The target is an acyl carrier protein from Myxococcus, a member of the family that holds growing fatty acid and polyketide chains during their synthesis. The site considered here is a mostly helical surface with adjoining loops, where charged and hydrophobic side chains lie close together.

Target sequence: MTDEQIRGVVHQSIVRVLPRVRSNEIAGHLNLRELGADSVDRVEILTSILDSLRLQKTPLAKFADIRNIDALVAFLAGEVAGG

The binder is a nanobody (VHH) with the starting sequence: QVQLQESGGGLVAAGGSLRLSCAASGNTSSIRSMGWYRQAPGKERELVASIANEFFIDYADSVKGRFTISRDNAKNTVYLAMASLKPEDTAVYYCAARVPTGGGPYVPRGDYATYWGQGTQVTVSS

The predicted pose of the binder on its target:
């Protein structure tokens, strides 16, 4: 998978959980909380992403220090390549 | 169906500490997050803290650095450790649990029901 494909999955998962967020509003420098996700929304979004990428075994704890959407995409790209 | 029971409220001097507990029972496996809200007389209920897990926690700005939320998964219990209490922290504190209302693996924000405890009074004397 390319980074662009992974970014597409990330955007789709955010919009699914936060339907008032539009894909073009998801700037790479923003984090999920800045997009309006509370603690349970963030768990739902990350779980949706991991399921879509077939990474269901990845502990959510690995995402606690991810600073923004760009860092999230980079981390997921590493997980996809390693898996 | 989830039932919530709060305990640990009371009267404390300013600068003091309290620890609130909230035990959940019933269909606790459906709970996605737990939290604490408070309501002072004449004010709207406000979020104090919420926890989905140990890494996904939110605090109101007014309590950051003074309050700590934690949970014991084995006991289905959430705690609020309150330190450096101020008279403005005086309120009824409510435990809350968020539970999905519909099917599907990924729940939009609007598709949660909130279950509430009865509330416990915290009074901080000057």
């Amino acid at each position: 998978m390319t980074d662009e494909q992974i970014r597409g999955v990330v955007h789709q998962s955010i919009v699914r959980v936060l339907p008032r967020v539009r894909s073009n509003e998801i700037a790479g420098h923003l984090n999920l909380r800045e997009l309006g996700a509370d603690s349970v929304d963030r768990v739902e979004i990350l779980t949706s992403i991991l399921d879509s990428l077939r990474l269901q075994k990845t502990p959510l704890a690995k995402f606690a220090d991810i600073r923004n959407i760009d860092a999230l995409v980079a981390f997921l790209a590493g997980e996809v390549a390693g898996g | 169906q989830v039932q919530l029971q709060e305990s640990g409220g009371g009267l404390v001097a300013a600068g003091g500490s309290l620890r609130l507990s909230c035990a959940a029972s019933g269909n606790t496996s459906s709970i996605r997050s737990m939290g604490w809200y408070r309501q002072a007389p004449g004010k709207e209920r406000e979020l104090v803290a919420s926890i989905a897990n140990e890494f996904f926690i939110d605090y109101a700005d007014s309590v950051k650095g003074r309050f700590t939320i934690s949970r014991d998964n084995a006991k289905n219990t959430v705690y609020l450790a309150m330190a450096s209490l101020k008279p403005e922290d005086t309120a009824v504190y409510y435990c809350a649990a968020r539970v999905p209302t519909g099917g599907g693996p990924y729940v939009p924000r609007g598709d949660y029901a909130t279950y509430w405890g009865q509330g416990t009074q915290v009074t901080v004397s000057s």

Everything said here about binding, structures and outcomes alike, is computed rather than measured. Residues are numbered sequentially along each chain, without an antibody numbering scheme. Each round makes changes to the best design so far, called the reference, and is compared with it. The first reference is the starting nanobody, which has no reliable predicted placement on the target.

What does A52L+R98N+R109N do, with one change in CDR2 and two in CDR3? The modelled interaction gets weaker, and the reference stays. The binder gains a bulkier hydrophobic side chain and loses two positive charges. Neither design has a trustworthy placement, so contacts cannot explain the result, and no single change can be blamed.

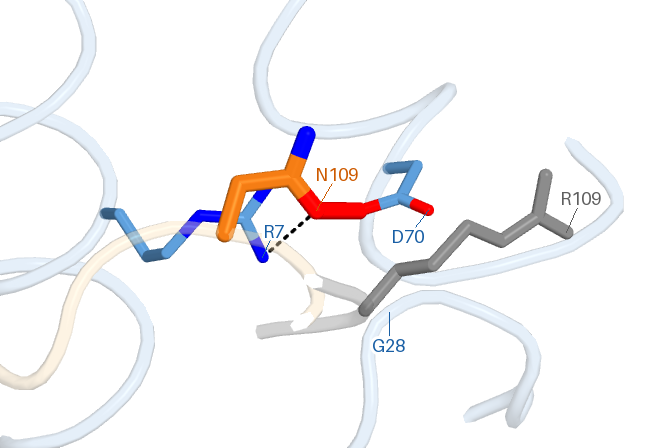
R109N is shown near target R7, G28 and D70, with the old binder laid onto the new pose, the old side chain gray, the new one orange and target residues blue. Throughout, dashed lines are the polar contacts of just the one model drawn; only those that persist from model to model count as bonds in the text.

How does Y106N in CDR3 fare? Predicted affinity is about the same, and the change is not kept. A small amide replaces an aromatic ring, but the binder's position remains too uncertain to say what either touches.

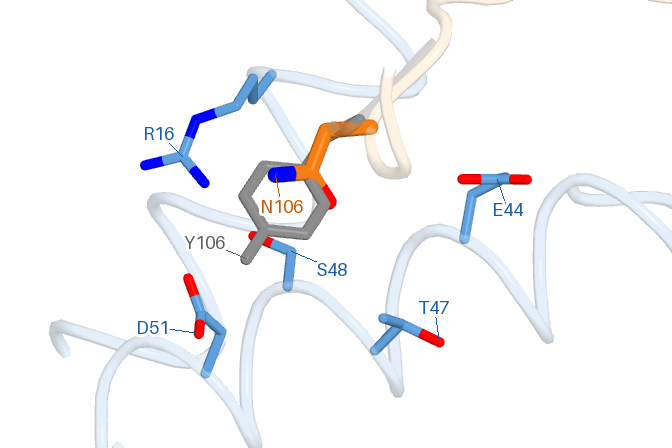
Y106N is shown with target R16, E44, T47, S48 and D51.

What follows from F56S+I57Y+Y112E? The calculation disfavors the combination, so it is dropped. It shifts an aromatic ring one place along CDR2 and puts an acid in CDR3. Without a dependable structure before or after, the cause remains open.

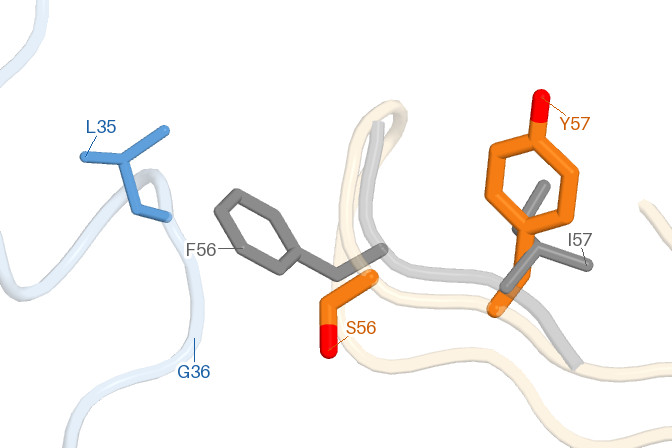
F56S and I57Y appear near target L35 and G36, with the old binder laid onto the new pose.

And Y112R on its own? It is neither favored nor disfavored, and the starting design remains the reference. The variant does, however, settle into a definite position, where binder R112 forms salt bridges with target D38 and D41 and rests against V40. A positive side chain suits that acidic pair chemically, although here it brings no clear predicted gain.

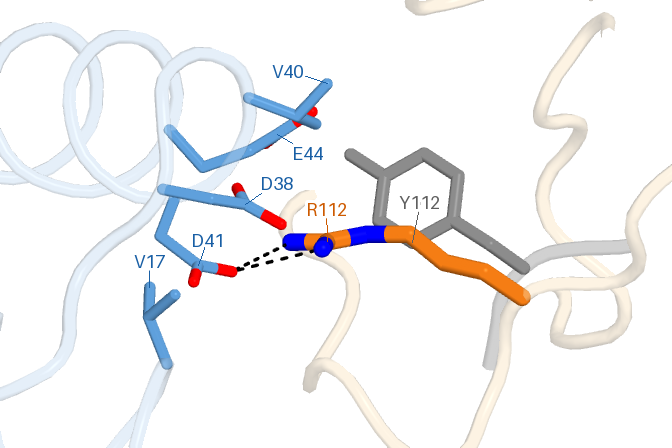
Y112R is shown with target V17, D38, V40, D41 and E44.

What is the effect of F56W+R98H+Y106N? The result is a poorer predicted binder and is set aside. The changes enlarge a CDR2 ring while removing an arginine and a ring from CDR3, and no reliable contacts emerge. Since Y106N alone makes little difference, the loss probably involves one or both of the other changes.

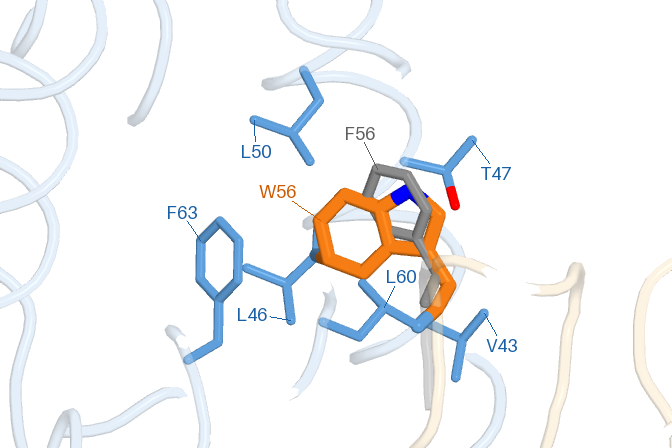
F56W appears with target V43, L46, T47, L50, L60 and F63, with the old binder laid onto the new pose.

How does the design respond to T101A+V107S+P108G, all in CDR3? Predicted affinity decreases, and the reference holds. Smaller side chains, including glycine in place of proline, could make the loop floppier, but that is conjecture because neither complex is modelled with confidence.

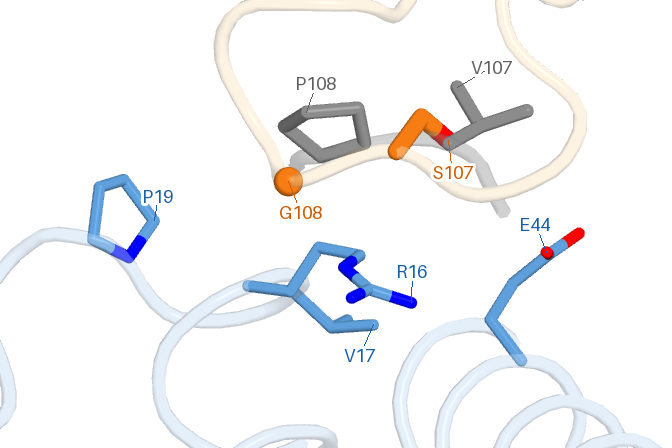
V107S and P108G are shown with target R16, V17, P19 and E44.

What happens with Y106W? The modelled interaction gets stronger, and this design becomes the reference. The nanobody now has a well-defined placement, with its W106 lying against target R16, S48 and D51. Tryptophan offers a broad, flat surface that packs well beside arginine and other polar side chains, which may help anchor CDR3.

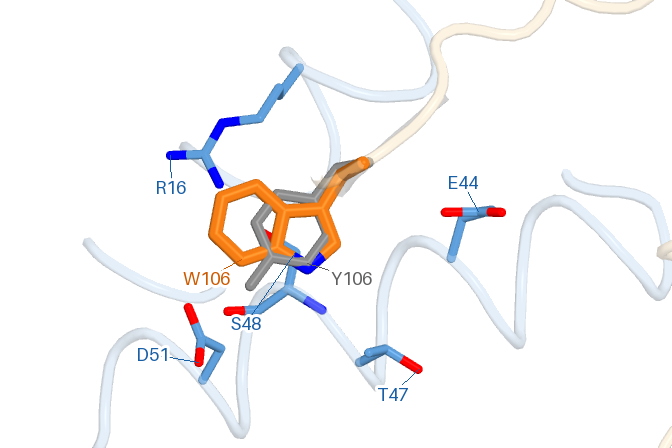
Y106W is shown among target R16, E44, T47, S48 and D51.

What does I57V in CDR2 do? It leaves predicted affinity essentially unchanged, so isoleucine stays. Binder I57 only grazes target R33, S39 and R42, whereas V57 makes a hydrogen bond to R42 through its own backbone. Such a bond needs no particular side chain, and the extra carbon of isoleucine seems to matter little.

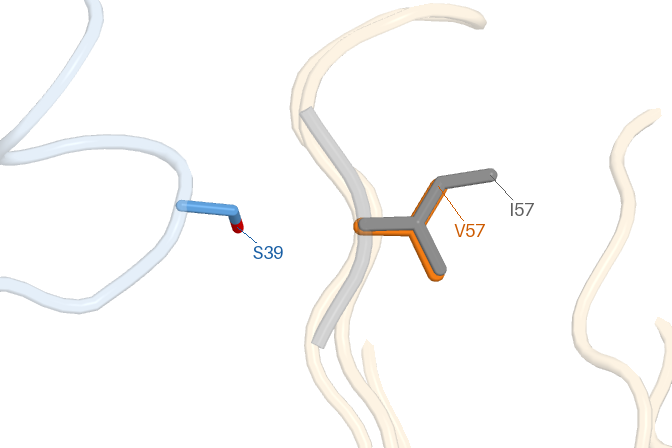
I57V is shown beside target S39.

What about the neighboring change, F56A? It is predicted to destabilize the complex greatly and is discarded. In the reference, the binder's F56 ring lies against target S39 and R42 and the hydrophobic group V43, L46 and L60. With only a methyl group there, the nanobody can no longer be placed reliably. This version of CDR2 apparently depends on the ring to cover that patch.

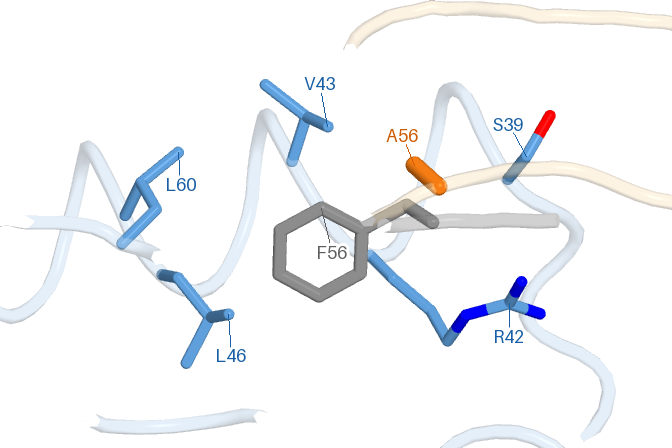
F56A is shown with target S39, R42, V43, L46 and L60.

How does P108S in CDR3 compare? The calculation favors it, and it is carried forward. Binder P108 makes only glancing contact with target R16 and V17, while the serine forms a hydrogen bond to the V17 backbone. Next door, binder R109 gains packing on target L18 and a salt bridge with D38. In exchange, packing is lost between binder R98 and target V40, and between binder Y112 and target E44. Replacing the rigid proline with a hydrogen bond donor plausibly lets the loop reseat itself.

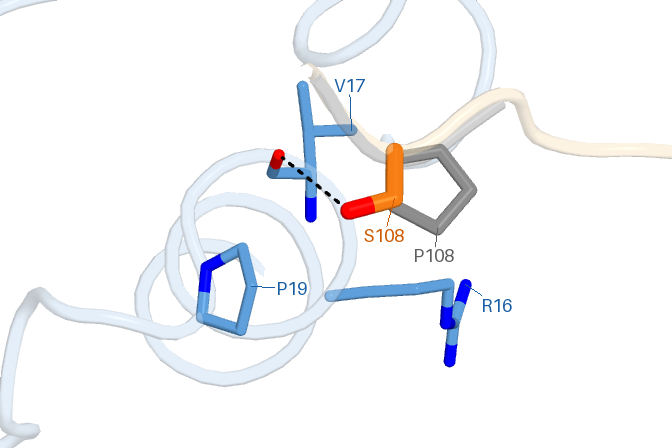
P108S is shown with target R16, V17 and P19.

What comes of A52E+F56V+R109Y? Predicted affinity decreases sharply, the placement becomes uncertain, and the reference is retained. All three original residues work at the interface. Binder A52 sits against target S39 and V40, and binder F56 covers the hydrophobic patch. Binder R109 pairs its backbone with that of target V17, packs against L18, hydrogen bonds to the G36 backbone and forms salt bridges with D38 and D41. Crowding by glutamate, poorer coverage by valine and loss of the positive charge could each contribute, but this round cannot separate them.

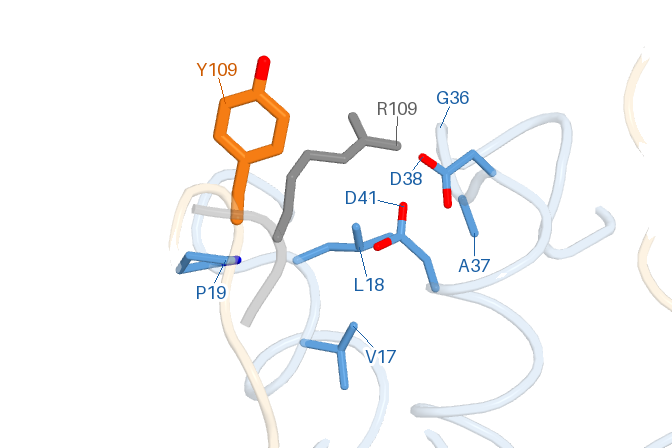
R109Y appears with target V17, L18, G36, D38 and D41, with the variant laid onto the earlier design's pose.

What does W106Y do in the current reference? The modelled interaction gets weaker, so tryptophan stays. Both rings lie against target R16, T47, S48 and D51, and tyrosine even adds a hydrogen bond to D51, so the local contacts do not explain the decline. Elsewhere, target D38 loses its packing with binder D58 and its salt bridge with binder R109. The larger ring may help hold the binder in a position that supports those distant contacts.

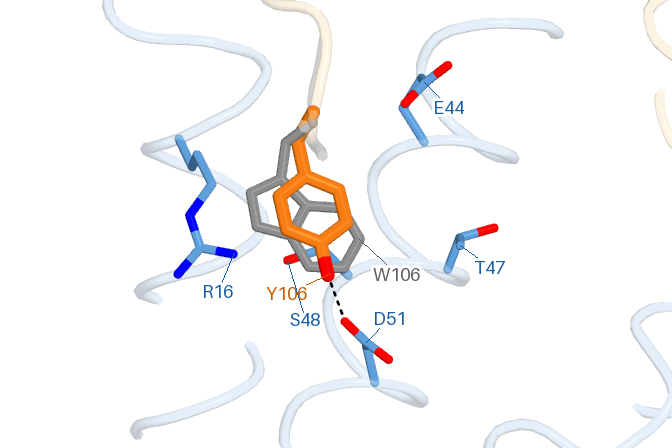
W106Y is shown with target R16, E44, T47, S48 and D51.

How does R32E in CDR1 fare? It gives a far poorer predicted binder and is not kept. Binder R32 forms a salt bridge with target E44, and after the change no dependable arrangement is found. The likely reason is that charge reversal turns an attraction into a repulsion between two carboxylates.

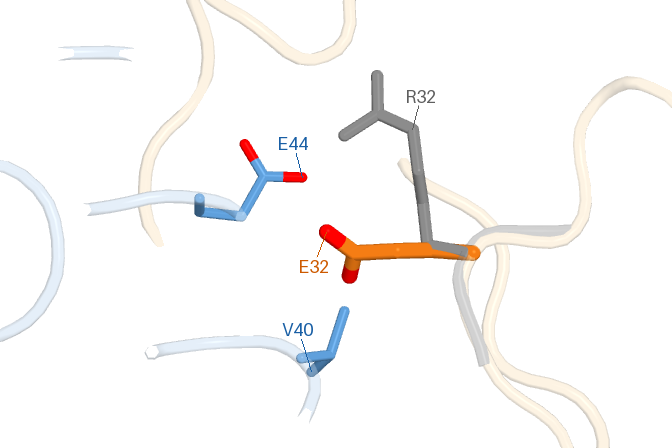
R32E appears with target V40 and E44, with the variant laid onto the earlier design's pose.

What is the result of S50T in CDR2? The modelled interaction holds steady, and the reference keeps its serine. Either residue hydrogen bonds to target S39. The shared hydroxyl seems to do the same job in both, with room for threonine's methyl group but no evident benefit from it.

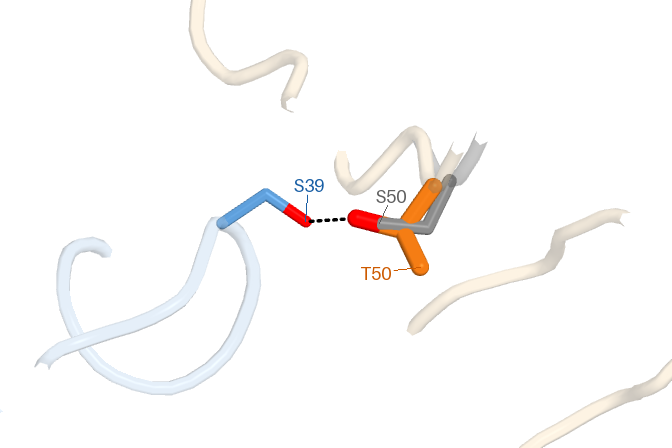
S50T is shown beside target S39.

What happens with R109K in CDR3? Predicted affinity increases greatly, making this the new reference. Lysine preserves the backbone pairing with target V17, the packing on L18, the hydrogen bond to the G36 backbone and the salt bridges with D38 and D41. It also packs against target D41, and binder S108 gains a hydrogen bond to the backbone of target R16. Because the charge is unchanged, shape is the probable explanation: a compact ammonium group may fit between these acids better than arginine's wide guanidinium.

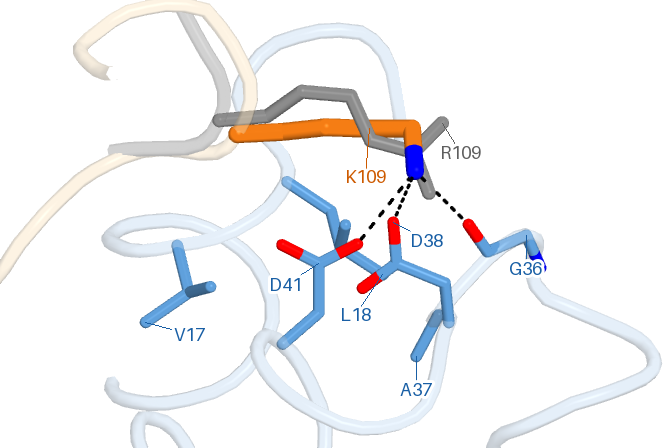
R109K is shown with target V17, L18, G36, A37, D38 and D41.

How does N53D+F55I+F56A, all in CDR2, compare? The combination is predicted to stabilize the complex, and all three changes enter the reference. Binder N53 only brushes target V43 and L60, whereas D53 packs against L60. At binder position 55, phenylalanine lies on target A61 and A64, and isoleucine lies on L60 and A64. Binder A56 touches target S39, giving up the ring's contacts with R42, V43, L46 and L60, and binder D58 no longer packs against target D38.

F56A alone is strongly disfavored in an earlier reference, so its effect depends on context. The new neighbors may compensate by covering target L60, or the intervening CDR3 changes may make the ring less necessary. None of the three changes can take the credit individually.

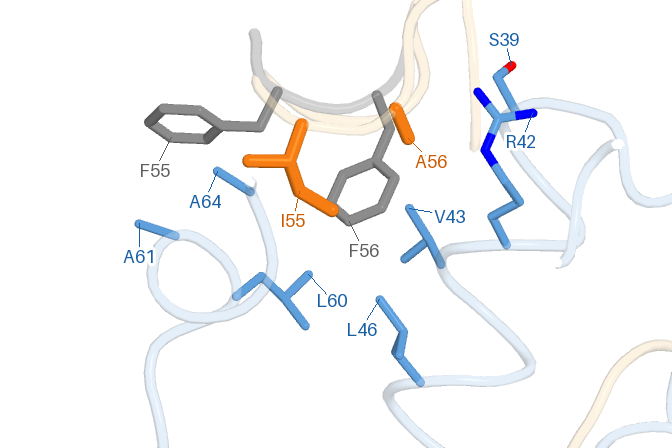
F56A and F55I are shown with target S39, R42, V43, L46, L60, A61 and A64.

What does Y112I in CDR3 do? The modelled interaction gets much weaker, and the change is rejected. Binder Y112 rests against target V40, while the isoleucine variant has no reliable placement. Hydrophobicity alone is evidently not enough. Arginine also reaches target V40 and is tolerated in the starting design, so the short, branched isoleucine may lack reach or distort the loop.

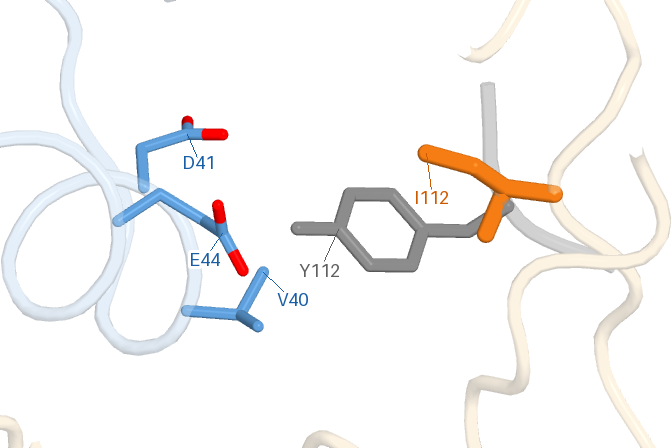
Y112I appears with target V40, D41 and E44, with the variant laid onto the earlier design's pose.

What follows from I55D in CDR2? It is disfavored by the calculation, and isoleucine remains. Binder I55 packs against target L60 and A64, but aspartate touches A61 instead. The hydrogen bond from the backbone of binder I57 to target R42 also disappears. A carboxylate is probably a poor match for this nonpolar surface, and the loop may shift in response.

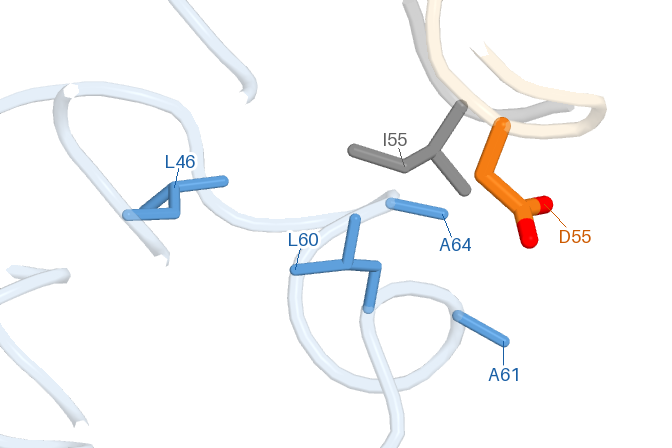
I55D is shown with target L46, L60, A61 and A64.

How does S108D in CDR3 fare? Predicted affinity falls steeply, so the reference stands. In the current structure, binder S108 has only light contact with target R16, V17 and P19, and aspartate merely skims R16. Binder V107 also loses its backbone hydrogen bond to target E44. The light local contacts hardly account for so large an effect, though an added negative charge could disturb a loop whose neighboring residues engage target acids.

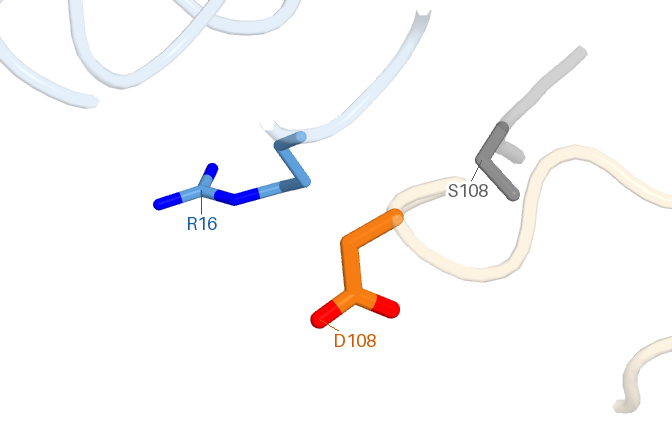
S108D appears near target R16, with the old binder laid onto the new pose.

The best design overall carries N53D+F55I+F56A+Y106W+P108S+R109K. It is a far better predicted binder than the starting nanobody, and its interface is modelled with confidence.

Its sequence is: QVQLQESGGGLVAAGGSLRLSCAASGNTSSIRSMGWYRQAPGKERELVASIADEIAIDYADSVKGRFTISRDNAKNTVYLAMASLKPEDTAVYYCAARVPTGGGPWVSKGDYATYWGQGTQVTVSS

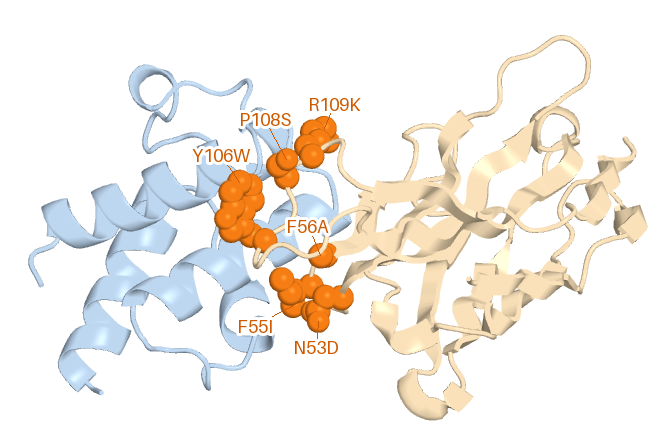
The whole final complex is shown with the target pale blue, the binder pale orange and the side chains that differ from the start as orange spheres.

What, then, does this target want from a binder? The predictions favor positive side chains facing its acids: lysine at binder position 109 for target D38 and D41, and arginine at 32 for target E44. Binder R98 also pairs with target D38, though it is never changed alone. Elsewhere in CDR3, they favor tryptophan at 106 against target R16, a small neutral serine at 108, and tyrosine at 112 against target V40.

In CDR2, the predictions favor hydrophobic cover for the surface around target L60 and A64, supplied in the final design by binder I55, with D53 and A56 alongside. Binder A52 fits against target S39, V40 and V43, a hydroxyl at binder position 50 bonds to target S39, and binder D58 pairs with target R33 and R42. The calculations disfavor acids at binder positions 32, 55 and 108, isoleucine at 112, and removal of the ring at 56 unless the rest of the interface can make up for it.